The target is PRTRC system protein C from Acidithiobacillus, possibly a single domain of it.

Target sequence (residues written without a prefix): MQEAMQMKFMYNGVELPAPEGATPAQVKDDLAAAFYPELNTAEIRGPRIEGNTMVYEFVRAAGTKGKGGH

Starting antibody Fv (heavy chain H:, light chain L:, each numbered sequentially): VH: QVQLVQSGGEVKKPGASVKVSCKASGYTLTRGAVSWVRQAPGQGLEWMGWILLGRSFAKYAQKVQGRVSMTIDTHTSTANMELRSLRSDDTAVYYCAKIVGVEDSSGYYHRQDVWGQGTTVTVSS VL: DVVMTQSPLSLPVTLGQPASISCRSSQSLVDSNGNTSLSWFQQRPGQSPRRLIYKGSNRESGVPDRFSGSGSGTDFTLKISRVEAEDVGVYYCMQSMPFLSTFGGGTKVEIK

This is the structural model for those sequences.
Amino acid sequence: MQEAMQMKFMYNGVELPAPEGATPAQVKDDLAAAFYPELNTAEIRGPRIEGNTMVYEFVRAAGTKGKGGH
Amino acid sequence: QVQLVQSGGEVKKPGASVKVSCKASGYTLTRGAVSWVRQAPGQGLEWMGWILLGRSFAKYAQKVQGRVSMTIDTHTSTANMELRSLRSDDTAVYYCAKIVGVEDSSGYYHRQDVWGQGTTVTVSS
Amino acid sequence: DVVMTQSPLSLPVTLGQPASISCRSSQSLVDSNGNTSLSWFQQRPGQSPRRLIYKGSNRESGVPDRFSGSGSGTDFTLKISRVEAEDVGVYYCMQSMPFLSTFGGGTKVEIK
Repeated sequence: MQEAMQMKFMYNGVELPAPEGATPAQVKDDLAAAFYPELNTAEIRGPRIEGNTMVYEFVRAAGTKGKGGH
Repeated sequence: QVQLVQSGGEVKKPGASVKVSCKASGYTLTRGAVSWVRQAPGQGLEWMGWILLGRSFAKYAQKVQGRVSMTIDTHTSTANMELRSLRSDDTAVYYCAKIVGVEDSSGYYHRQDVWGQGTTVTVSS
Repeated sequence: DVVMTQSPLSLPVTLGQPASISCRSSQSLVDSNGNTSLSWFQQRPGQSPRRLIYKGSNRESGVPDRFSGSGSGTDFTLKISRVEAEDVGVYYCMQSMPFLSTFGGGTKVEIK
């Protein structure tokens, strides 16, 4: 049996905790609500393929970094 | 107004389990995370873990890994923490906490951490 | 695990005078974007904790501006510019890197 590709989510160089089967949009929304409100406006980039893993990256919108907007 | 209301205090024997509930009022627990923190008598704060709401996905502190389960009942807006195989050094006040959004009187949105009142668990032989 | 060390354990202060609380981590709390994963909490006698400072230096809403956080890397400071009677309590630093948290041992502030 071939297994479906795995997903991995990155923000600020750190791998984010995510339940199996969550979509990139769901992971972004969950973590914005729980830990990182700046993710509400973040872009989802990817996937890039690393072996059997699709890697997604969340990137903050331009111009919000370096301000204490939260 | 948002409050986290915890279940009442409990006295348990070593080897038993305890379940502490944390119910939101004025807010529905559908997004974000609930964190659990405990404080033994005369001691500092100890982080126990968090649960990500809506997905039943949790991370636990190493010290309690294997003995703790954190769950969420979104229908009743109640988070639960169960600690099993209790020992006397589990005697503590247990807190739940969550970051919520609060709109001020001027209409601006602010984040605020909200803490339950604490639940005293006493484990005695 | 990241170890958080606070000093002093007890800090008697005179009303109206400054207070300074130190927190040191066993490893850097700065992420790849330069953000600091350190918070400061206050617990008044008989009360639940509350967060005062997040991301090293940002005050929570409703926290008086006499509270300030500073530091970088592994060394952090919470300052109270003029201590008031309501500031009595225990203060804790906490790290959250990456998603597992650790509290410092606490610093008890009391009026002498």

All structures and effects described here come from computation, not from experiment.

Step 1. The starting antibody is the first working design. Do tyrosine in place of H:Arg31 and isoleucine in place of H:Phe57 weaken its predicted binding?

Result: Yes, they do, and both are dropped. Neither antibody can be placed reliably on the target, so contacts cannot explain the difference.

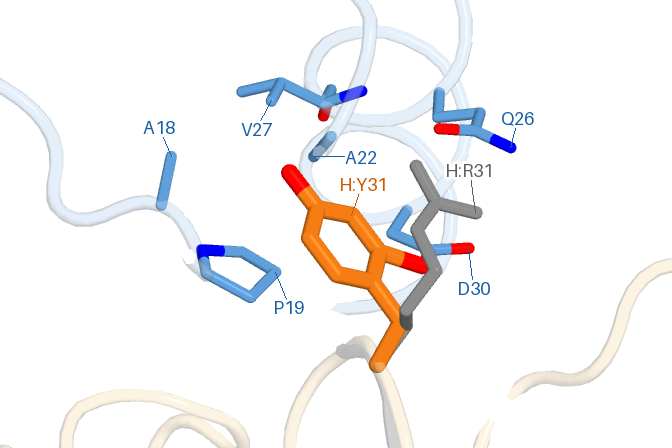
Tyrosine in place of H:Arg31 near Gln26, Val27 and Asp30, with the old binder laid onto the new pose (in close-ups, old side chains are gray, new ones orange and target residues blue). Each close-up shows one of several predicted models, with close polar atoms joined by dashes; the description keeps to bonds found in a majority of the models.

Step 2. Which label fits valine in place of H:Arg55 together with asparagine in place of L:Ser96: beneficial, detrimental or neutral?

Result: Beneficial, by prediction, and both enter the working design. A credible pose emerges, with H:Val55 of CDR-H2 against Pro19, Ala22, Gln26 and Val27 and its backbone hydrogen-bonded to Asp30. This largely nonpolar patch plausibly suits valine better than a long, charged arginine. L:Asn96 makes no lasting contact, though its contribution cannot be separated out.

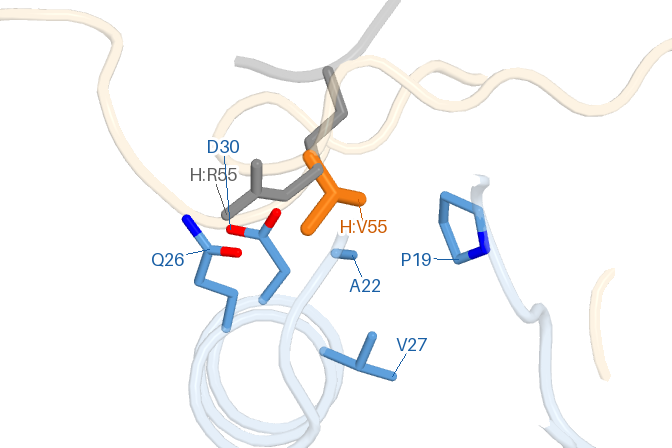
Valine in place of H:Arg55, with Pro19, Ala22, Gln26, Val27 and Asp30.

Step 3. With histidine in place of H:Arg31, aspartate in place of H:Gly32 and alanine in place of L:Ser32, is the antibody expected to bind more or less avidly?

Result: Far less avidly, and the pose becomes uncertain. The original residues made hydrogen bonds: H:Arg31 to the Asp29 backbone, H:Gly32 through its own backbone to Asp30, and L:Ser32 to the Asn12 backbone. An aspartate beside Asp29 and Asp30 may be repelled, but any of the substitutions could be responsible.

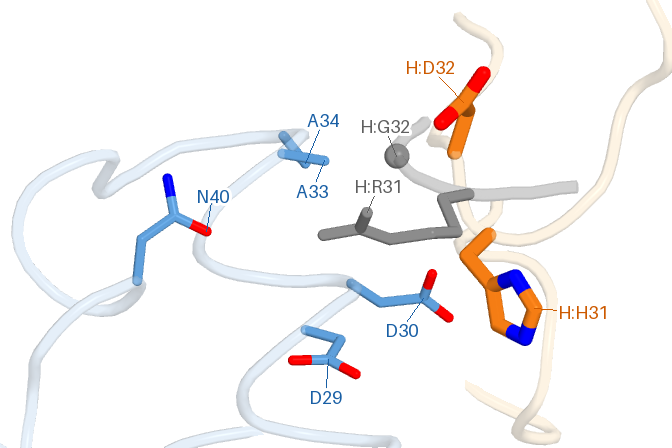
Histidine in place of H:Arg31 and aspartate in place of H:Gly32, laid onto the earlier pose near Asp29, Asp30 and Ala33.

Step 4. Were the binder to carry tyrosine in place of L:Ser37, how would it fare against the working design?

Result: Far better, the prediction says, and the tyrosine is kept. Serine at this CDR-L1 position had no stable partner. Tyrosine rests against Tyr36 and hydrogen-bonds to Tyr11, Asn12 and Glu38, apparently because its ring spans a gap that serine cannot. The pose shifts, bringing H:Ala33 onto Phe35 and H:Phe57 onto Leu16, while L:Asp31 takes over hydrogen bonding to Asn12 from L:Ser32 and L:Asn33.

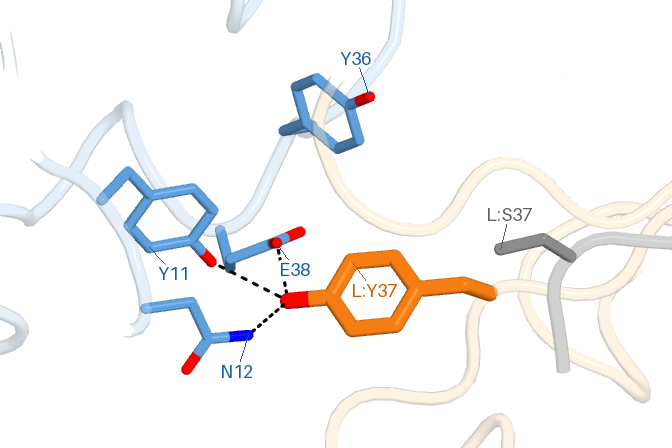
Tyrosine in place of L:Ser37, with Tyr11, Asn12, Tyr36 and Glu38.

Step 5. Is a variant with tyrosine in place of H:Arg31 and aspartate in place of H:Leu52 predicted to be an improvement?

Result: No, it is a large step backward, with no dependable pose. In the working design, H:Arg31 now forms a salt bridge with Asp29, and H:Leu52 lies against Asp30 and Leu31 of the target helix. The pair removes a complementary charge and puts an acid beside an acid, and either could be costly.

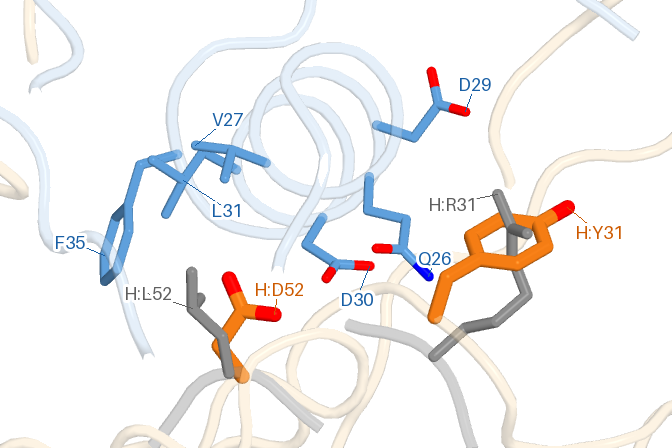
Aspartate in place of H:Leu52 and tyrosine in place of H:Arg31, near Asp29, Asp30 and Leu31.

Step 6. Do glutamine in place of H:Arg31, aspartate in place of H:Ser35 and proline in place of H:Leu52 weaken predicted binding?

Result: Yes, greatly, and the pose is again unresolved. Glutamine cannot form the salt bridge with Asp29, and proline may distort CDR-H2 where leucine met the helix. H:Ser35 only grazed Phe35, but a charge near that ring could also hurt.

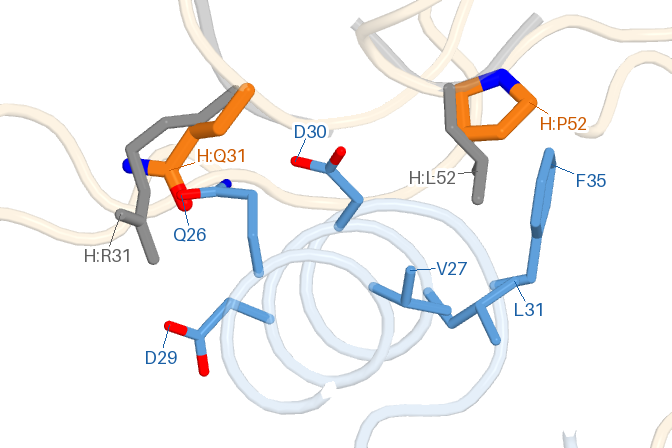
Proline in place of H:Leu52 and glutamine in place of H:Arg31, laid onto the earlier pose near Asp29, Asp30 and Leu31.

Step 7. Choose a label for tyrosine in place of L:Asp31: beneficial, detrimental or neutral.

Result: Strongly detrimental in the prediction, which no longer settles on a pose. The aspartate sat against Asn12 and hydrogen-bonded to it. A bulky ring probably cannot reproduce that close polar fit.

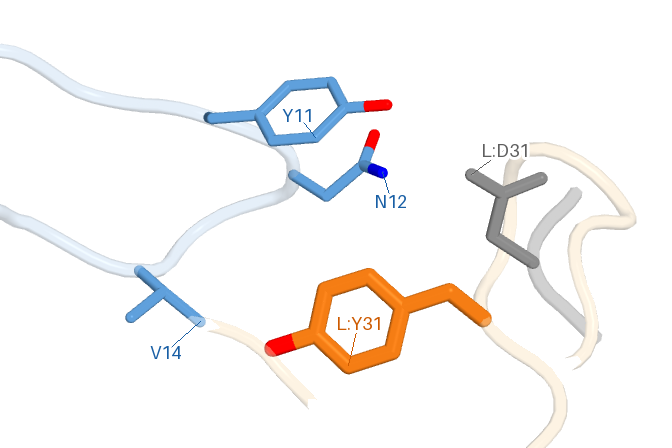
Tyrosine in place of L:Asp31, with Tyr11, Asn12 and Val14.

Step 8. Should leucine in place of L:Phe99 make the antibody bind more or less avidly?

Result: Far less avidly, as modelled. This CDR-L3 phenylalanine nestles among Val14, Leu16, Leu31 and Tyr36, between a target strand and helix. Leucine keeps Leu16 and Tyr36 but trades the others for Pro17 and Phe35, and contacts with Val27 and Glu38 lapse elsewhere. Being hydrophobic seems insufficient here without the ring's size and shape.

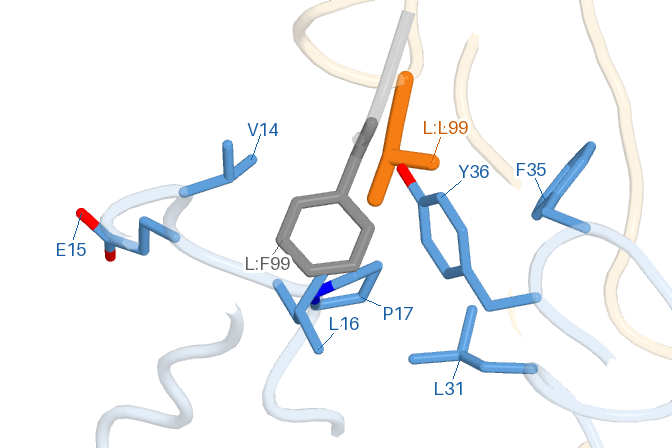
Leucine in place of L:Phe99, with Val14, Leu16, Pro17, Leu31, Phe35 and Tyr36.

Step 9. How would the binder fare with aspartate in place of H:Lys59, asparagine in place of L:Lys55 and tyrosine in place of L:Phe99?

Result: It is predicted to fare far worse, and its placement is uncertain. H:Lys59 merely brushed Leu16, but L:Lys55 of CDR-L2 formed a salt bridge with Glu38. Losing that bridge, making the binder more negative against an acidic surface, and adding a hydroxyl to a hydrophobic pocket could each contribute.

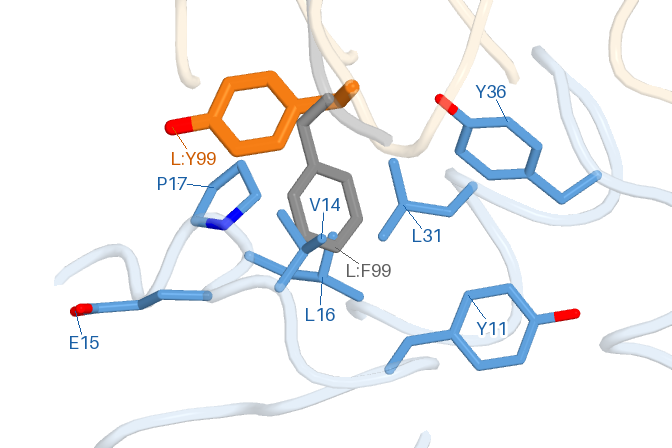
Tyrosine in place of L:Phe99, with Tyr11, Val14, Leu16, Leu31 and Tyr36.

Step 10. Is methionine in place of L:Asn33 predicted to improve on the working design?

Result: Yes, it is an improvement and is carried forward. Asparagine hardly reached Arg60, whereas the longer methionine lies against both Arg60 and Ala62. L:Asp31 also gains a salt bridge with Arg60, suggesting that methionine helps hold the arginine within reach.

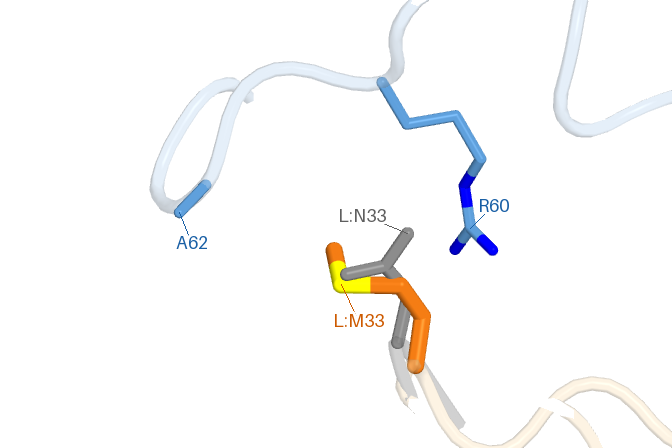
Methionine in place of L:Asn33, with Arg60 and Ala62.

Step 11. Do arginine in place of H:Gly54, threonine in place of H:Val55 and leucine in place of H:Phe57 weaken predicted binding?

Result: No, they strengthen it, and all three join the working design. H:Arg54 retains glycine's backbone hydrogen bond to Asp30, leans on Gln26 and adds salt bridges to Asp29 and Asp30. H:Thr55 touches Ala22 and Val27, giving up valine's Gln26 contact and backbone bond to Asp30. H:Leu57 keeps Leu16, Ala18 and Pro19 and also reaches Phe9 and Val27. Charge pairing and a snugger hydrophobic fit are both plausible causes, but neither is tested alone.

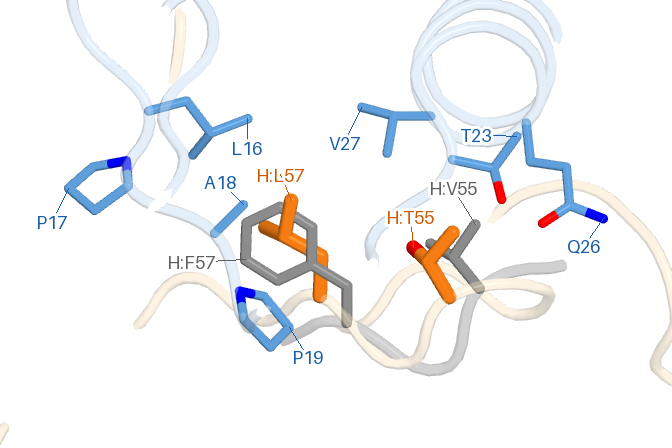
Leucine in place of H:Phe57 and threonine in place of H:Val55, with Leu16, Ala18, Pro19, Gln26 and Val27.

Step 12. Is valine in place of H:Leu53 beneficial, detrimental or neutral?

Result: Neutral, by prediction, so the leucine stays. Its backbone hydrogen bond to Asp30 fades to a marginal contact, and H:Arg54 sits less closely against Asp29, without evident cost. The leucine side chain had no target partner, which may explain the tolerance.

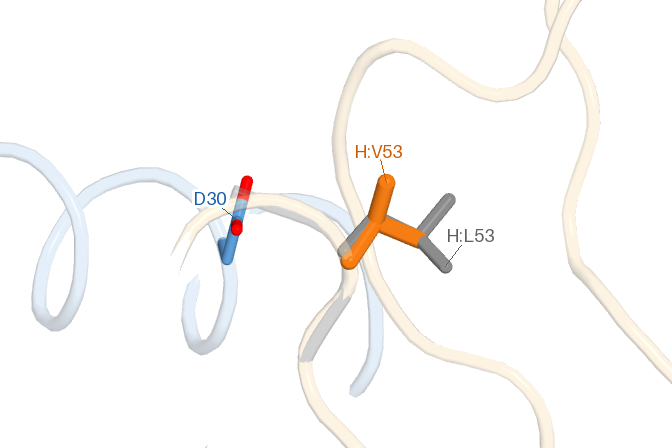
Valine in place of H:Leu53, with Asp30.

Step 13. Given valine in place of H:Gly32, arginine in place of H:Ile99 and glutamate in place of L:Tyr37, is binding expected to be more or less avid?

Result: Much less avid. L:Glu37 loses tyrosine's hydrogen bonds, scarcely reaches Tyr36 and may be repelled by Glu38. H:Val32 lacks glycine's backbone bond to Asp30, and H:Arg99 in CDR-H3 finds no partner where isoleucine skimmed Ala33 and Ala34. The pose shifts and the H:Arg31 salt bridge breaks, which new contacts from H:Thr55 and H:Lys59 do not appear to offset.

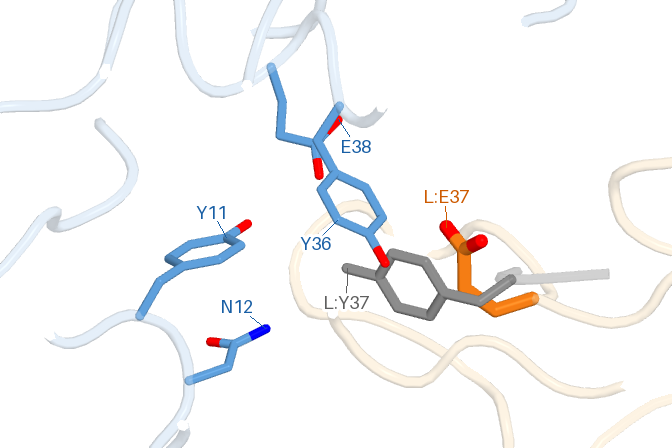
Glutamate in place of L:Tyr37, with Tyr11, Asn12, Tyr36 and Glu38.

Step 14. Were the binder to carry aspartate in place of H:Leu53, asparagine in place of H:Leu57 and glycine in place of L:Asn35, how would it compare?

Result: It is computed to be far worse. H:Asn57 keeps Leu16 and hydrogen-bonds to the Pro17 backbone, but abandons Phe9, Ala18, Pro19 and Val27. H:Asp53 loses the backbone bond to Asp30 and brings a like charge near it, while L:Gly35 gives up contact with Glu38. A polar residue in the hydrophobic patch is a likely, though not isolated, cause.

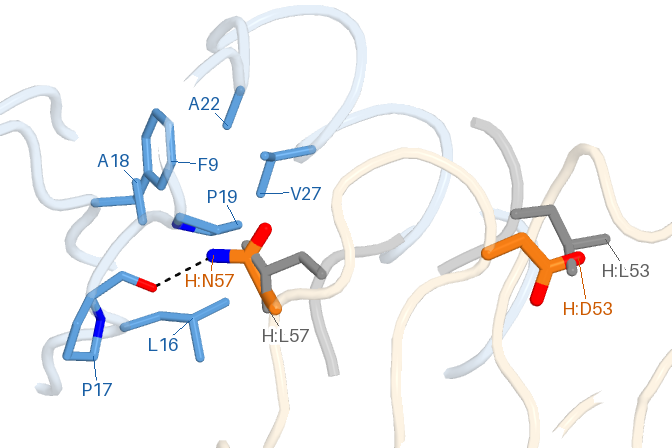
Asparagine in place of H:Leu57 and aspartate in place of H:Leu53, with Phe9, Leu16, Pro17, Ala18, Pro19 and Val27.

Step 15. Are methionine in place of H:Leu57 and glycine in place of L:Asp31 predicted to bring an improvement?

Result: No, they are a step backward. Methionine touches the same residues as leucine. Glycine escapes the aspartate's unfavorable closeness to Glu38, but forfeits its hydrogen bond to Asn12 and salt bridge with Arg60. L:Ser32 picks up bonding to Asn12, while H:Arg54 loses its bridge to Asp30. The contacts cast more suspicion on glycine without clearing methionine.

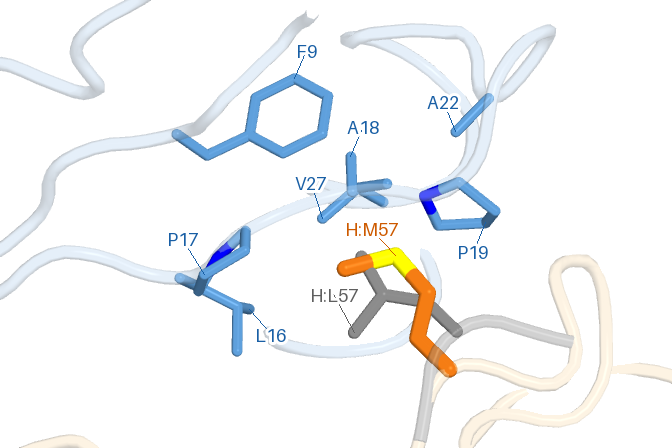
Methionine in place of H:Leu57, with Phe9, Leu16, Ala18, Pro19 and Val27.

Step 16. Does serine in place of L:Tyr37 weaken predicted binding?

Result: Yes, severely. This reversal of step 4 removes the hydrogen bonds to Tyr11, Asn12 and Glu38 and the contact with Tyr36. The pose shifts, drawing H:Trp50 away from Leu16 and Leu31 and H:Ala33 away from Phe35, although H:Thr55 gains contacts. The tyrosine appears to help seat both chains.

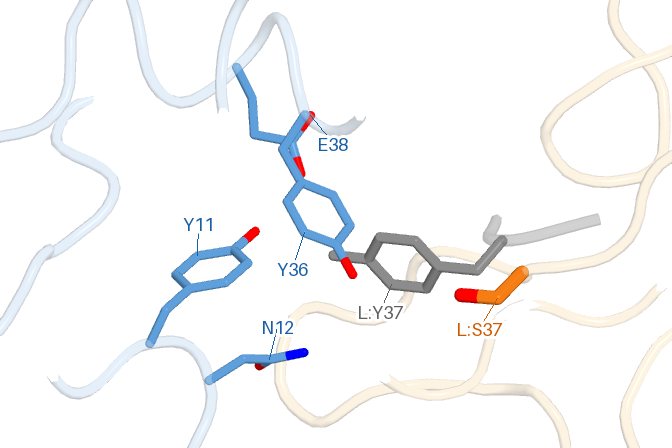
Serine in place of L:Tyr37, with Tyr11, Asn12, Tyr36 and Glu38.

Step 17. Which label suits serine in place of L:Phe99: beneficial, detrimental or neutral?

Result: Detrimental, by a wide predicted margin. Phenylalanine by now touches Tyr11, Val14, Glu15, Leu16, Leu31 and Tyr36, and serine retains only Val14. H:Trp50 and H:Leu52 also lose hydrophobic contacts. Despite a few gains elsewhere, the small polar side chain presumably leaves the pocket unfilled.

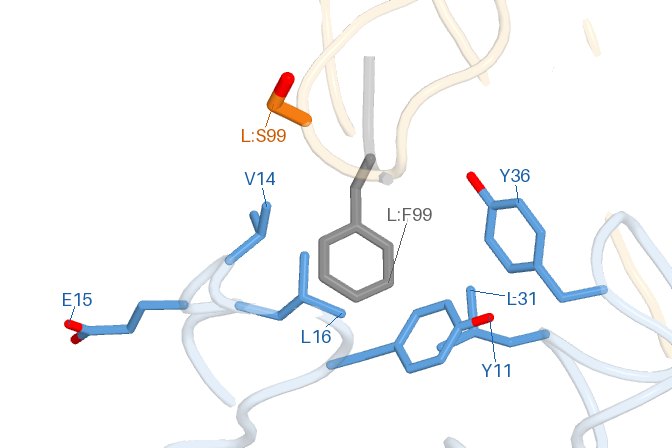
Serine in place of L:Phe99, with Tyr11, Val14, Glu15, Leu16, Leu31 and Tyr36.

Step 18. With tyrosine alone in place of L:Phe99, is the antibody expected to bind more or less avidly?

Result: Less avidly, though the loss is milder than with leucine or serine. The ring keeps Val14, Glu15, Leu16 and Leu31, and the tyrosine hydrogen-bonds to the backbone of Phe9 and Tyr11. However, it loses Tyr36, and H:Leu57 loses Pro19. The new bonds apparently do not repay the cost of accommodating a hydroxyl.

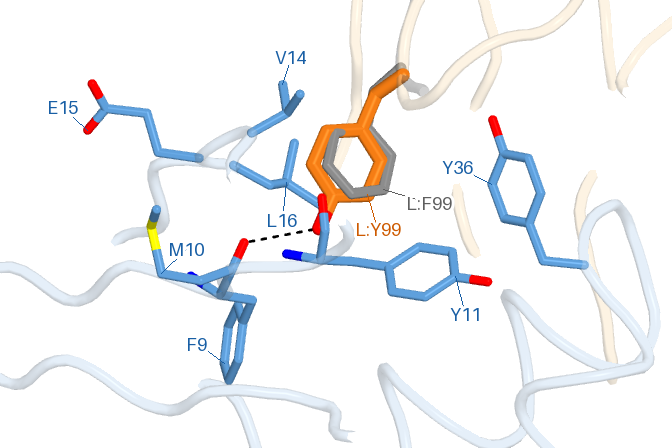
Tyrosine in place of L:Phe99, with Phe9, Tyr11, Val14, Glu15, Leu16 and Tyr36.

The best design overall is the working design from step 11. It carries H:Arg54, H:Thr55, H:Leu57, L:Met33, L:Tyr37 and L:Asn96, has a confidently modelled interface, and is predicted to bind far better than the starting antibody.

Final sequence: VH: QVQLVQSGGEVKKPGASVKVSCKASGYTLTRGAVSWVRQAPGQGLEWMGWILLRTSLAKYAQKVQGRVSMTIDTHTSTANMELRSLRSDDTAVYYCAKIVGVEDSSGYYHRQDVWGQGTTVTVSS VL: DVVMTQSPLSLPVTLGQPASISCRSSQSLVDSMGNTYLSWFQQRPGQSPRRLIYKGSNRESGVPDRFSGSGSGTDFTLKISRVEAEDVGVYYCMQNMPFLSTFGGGTKVEIK

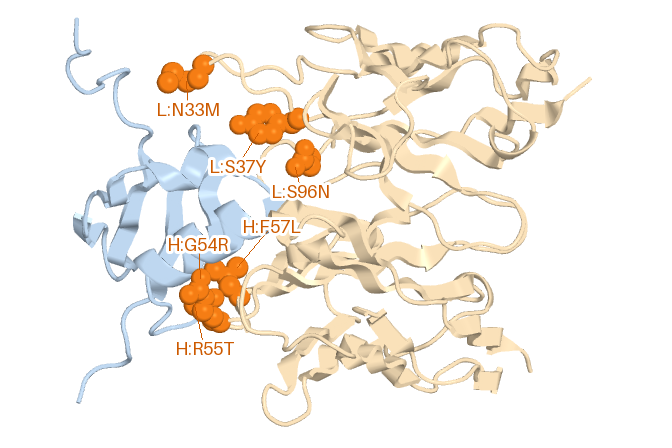
The whole final complex, with the target pale blue, the binder pale orange and side chains that differ from the start shown as orange spheres.

The predictions favor a binder that fills the hydrophobic surface between the target's strands and helix and matches the polar groups around it. The clearest needs, each supported by single substitutions, are phenylalanine at L:99 for the pocket around Val14, Leu16, Leu31 and Tyr36, and tyrosine at L:37 to reach Tyr11, Asn12 and Glu38. Near Asn12 and Arg60, they favor a short acidic residue at L:31 and methionine at L:33.

On less direct evidence, they favor nonpolar side chains at H:50, H:52 and H:57 to cover Leu16, Val27 and Leu31. They also favor positive charges facing the target's acids: arginines at H:31 and H:54 for Asp29 and Asp30, and lysine at L:55 for Glu38. H:53 tolerates valine as well as leucine.

The changes to avoid, by these predictions, are shrinking either aromatic anchor, adding a hydroxyl to L:Phe99 and putting a bulky ring at L:31. New acids facing Asp29, Asp30 or Glu38, and polar replacements for H:Leu52 or H:Leu57, also look unfavorable, although they appear only alongside other substitutions.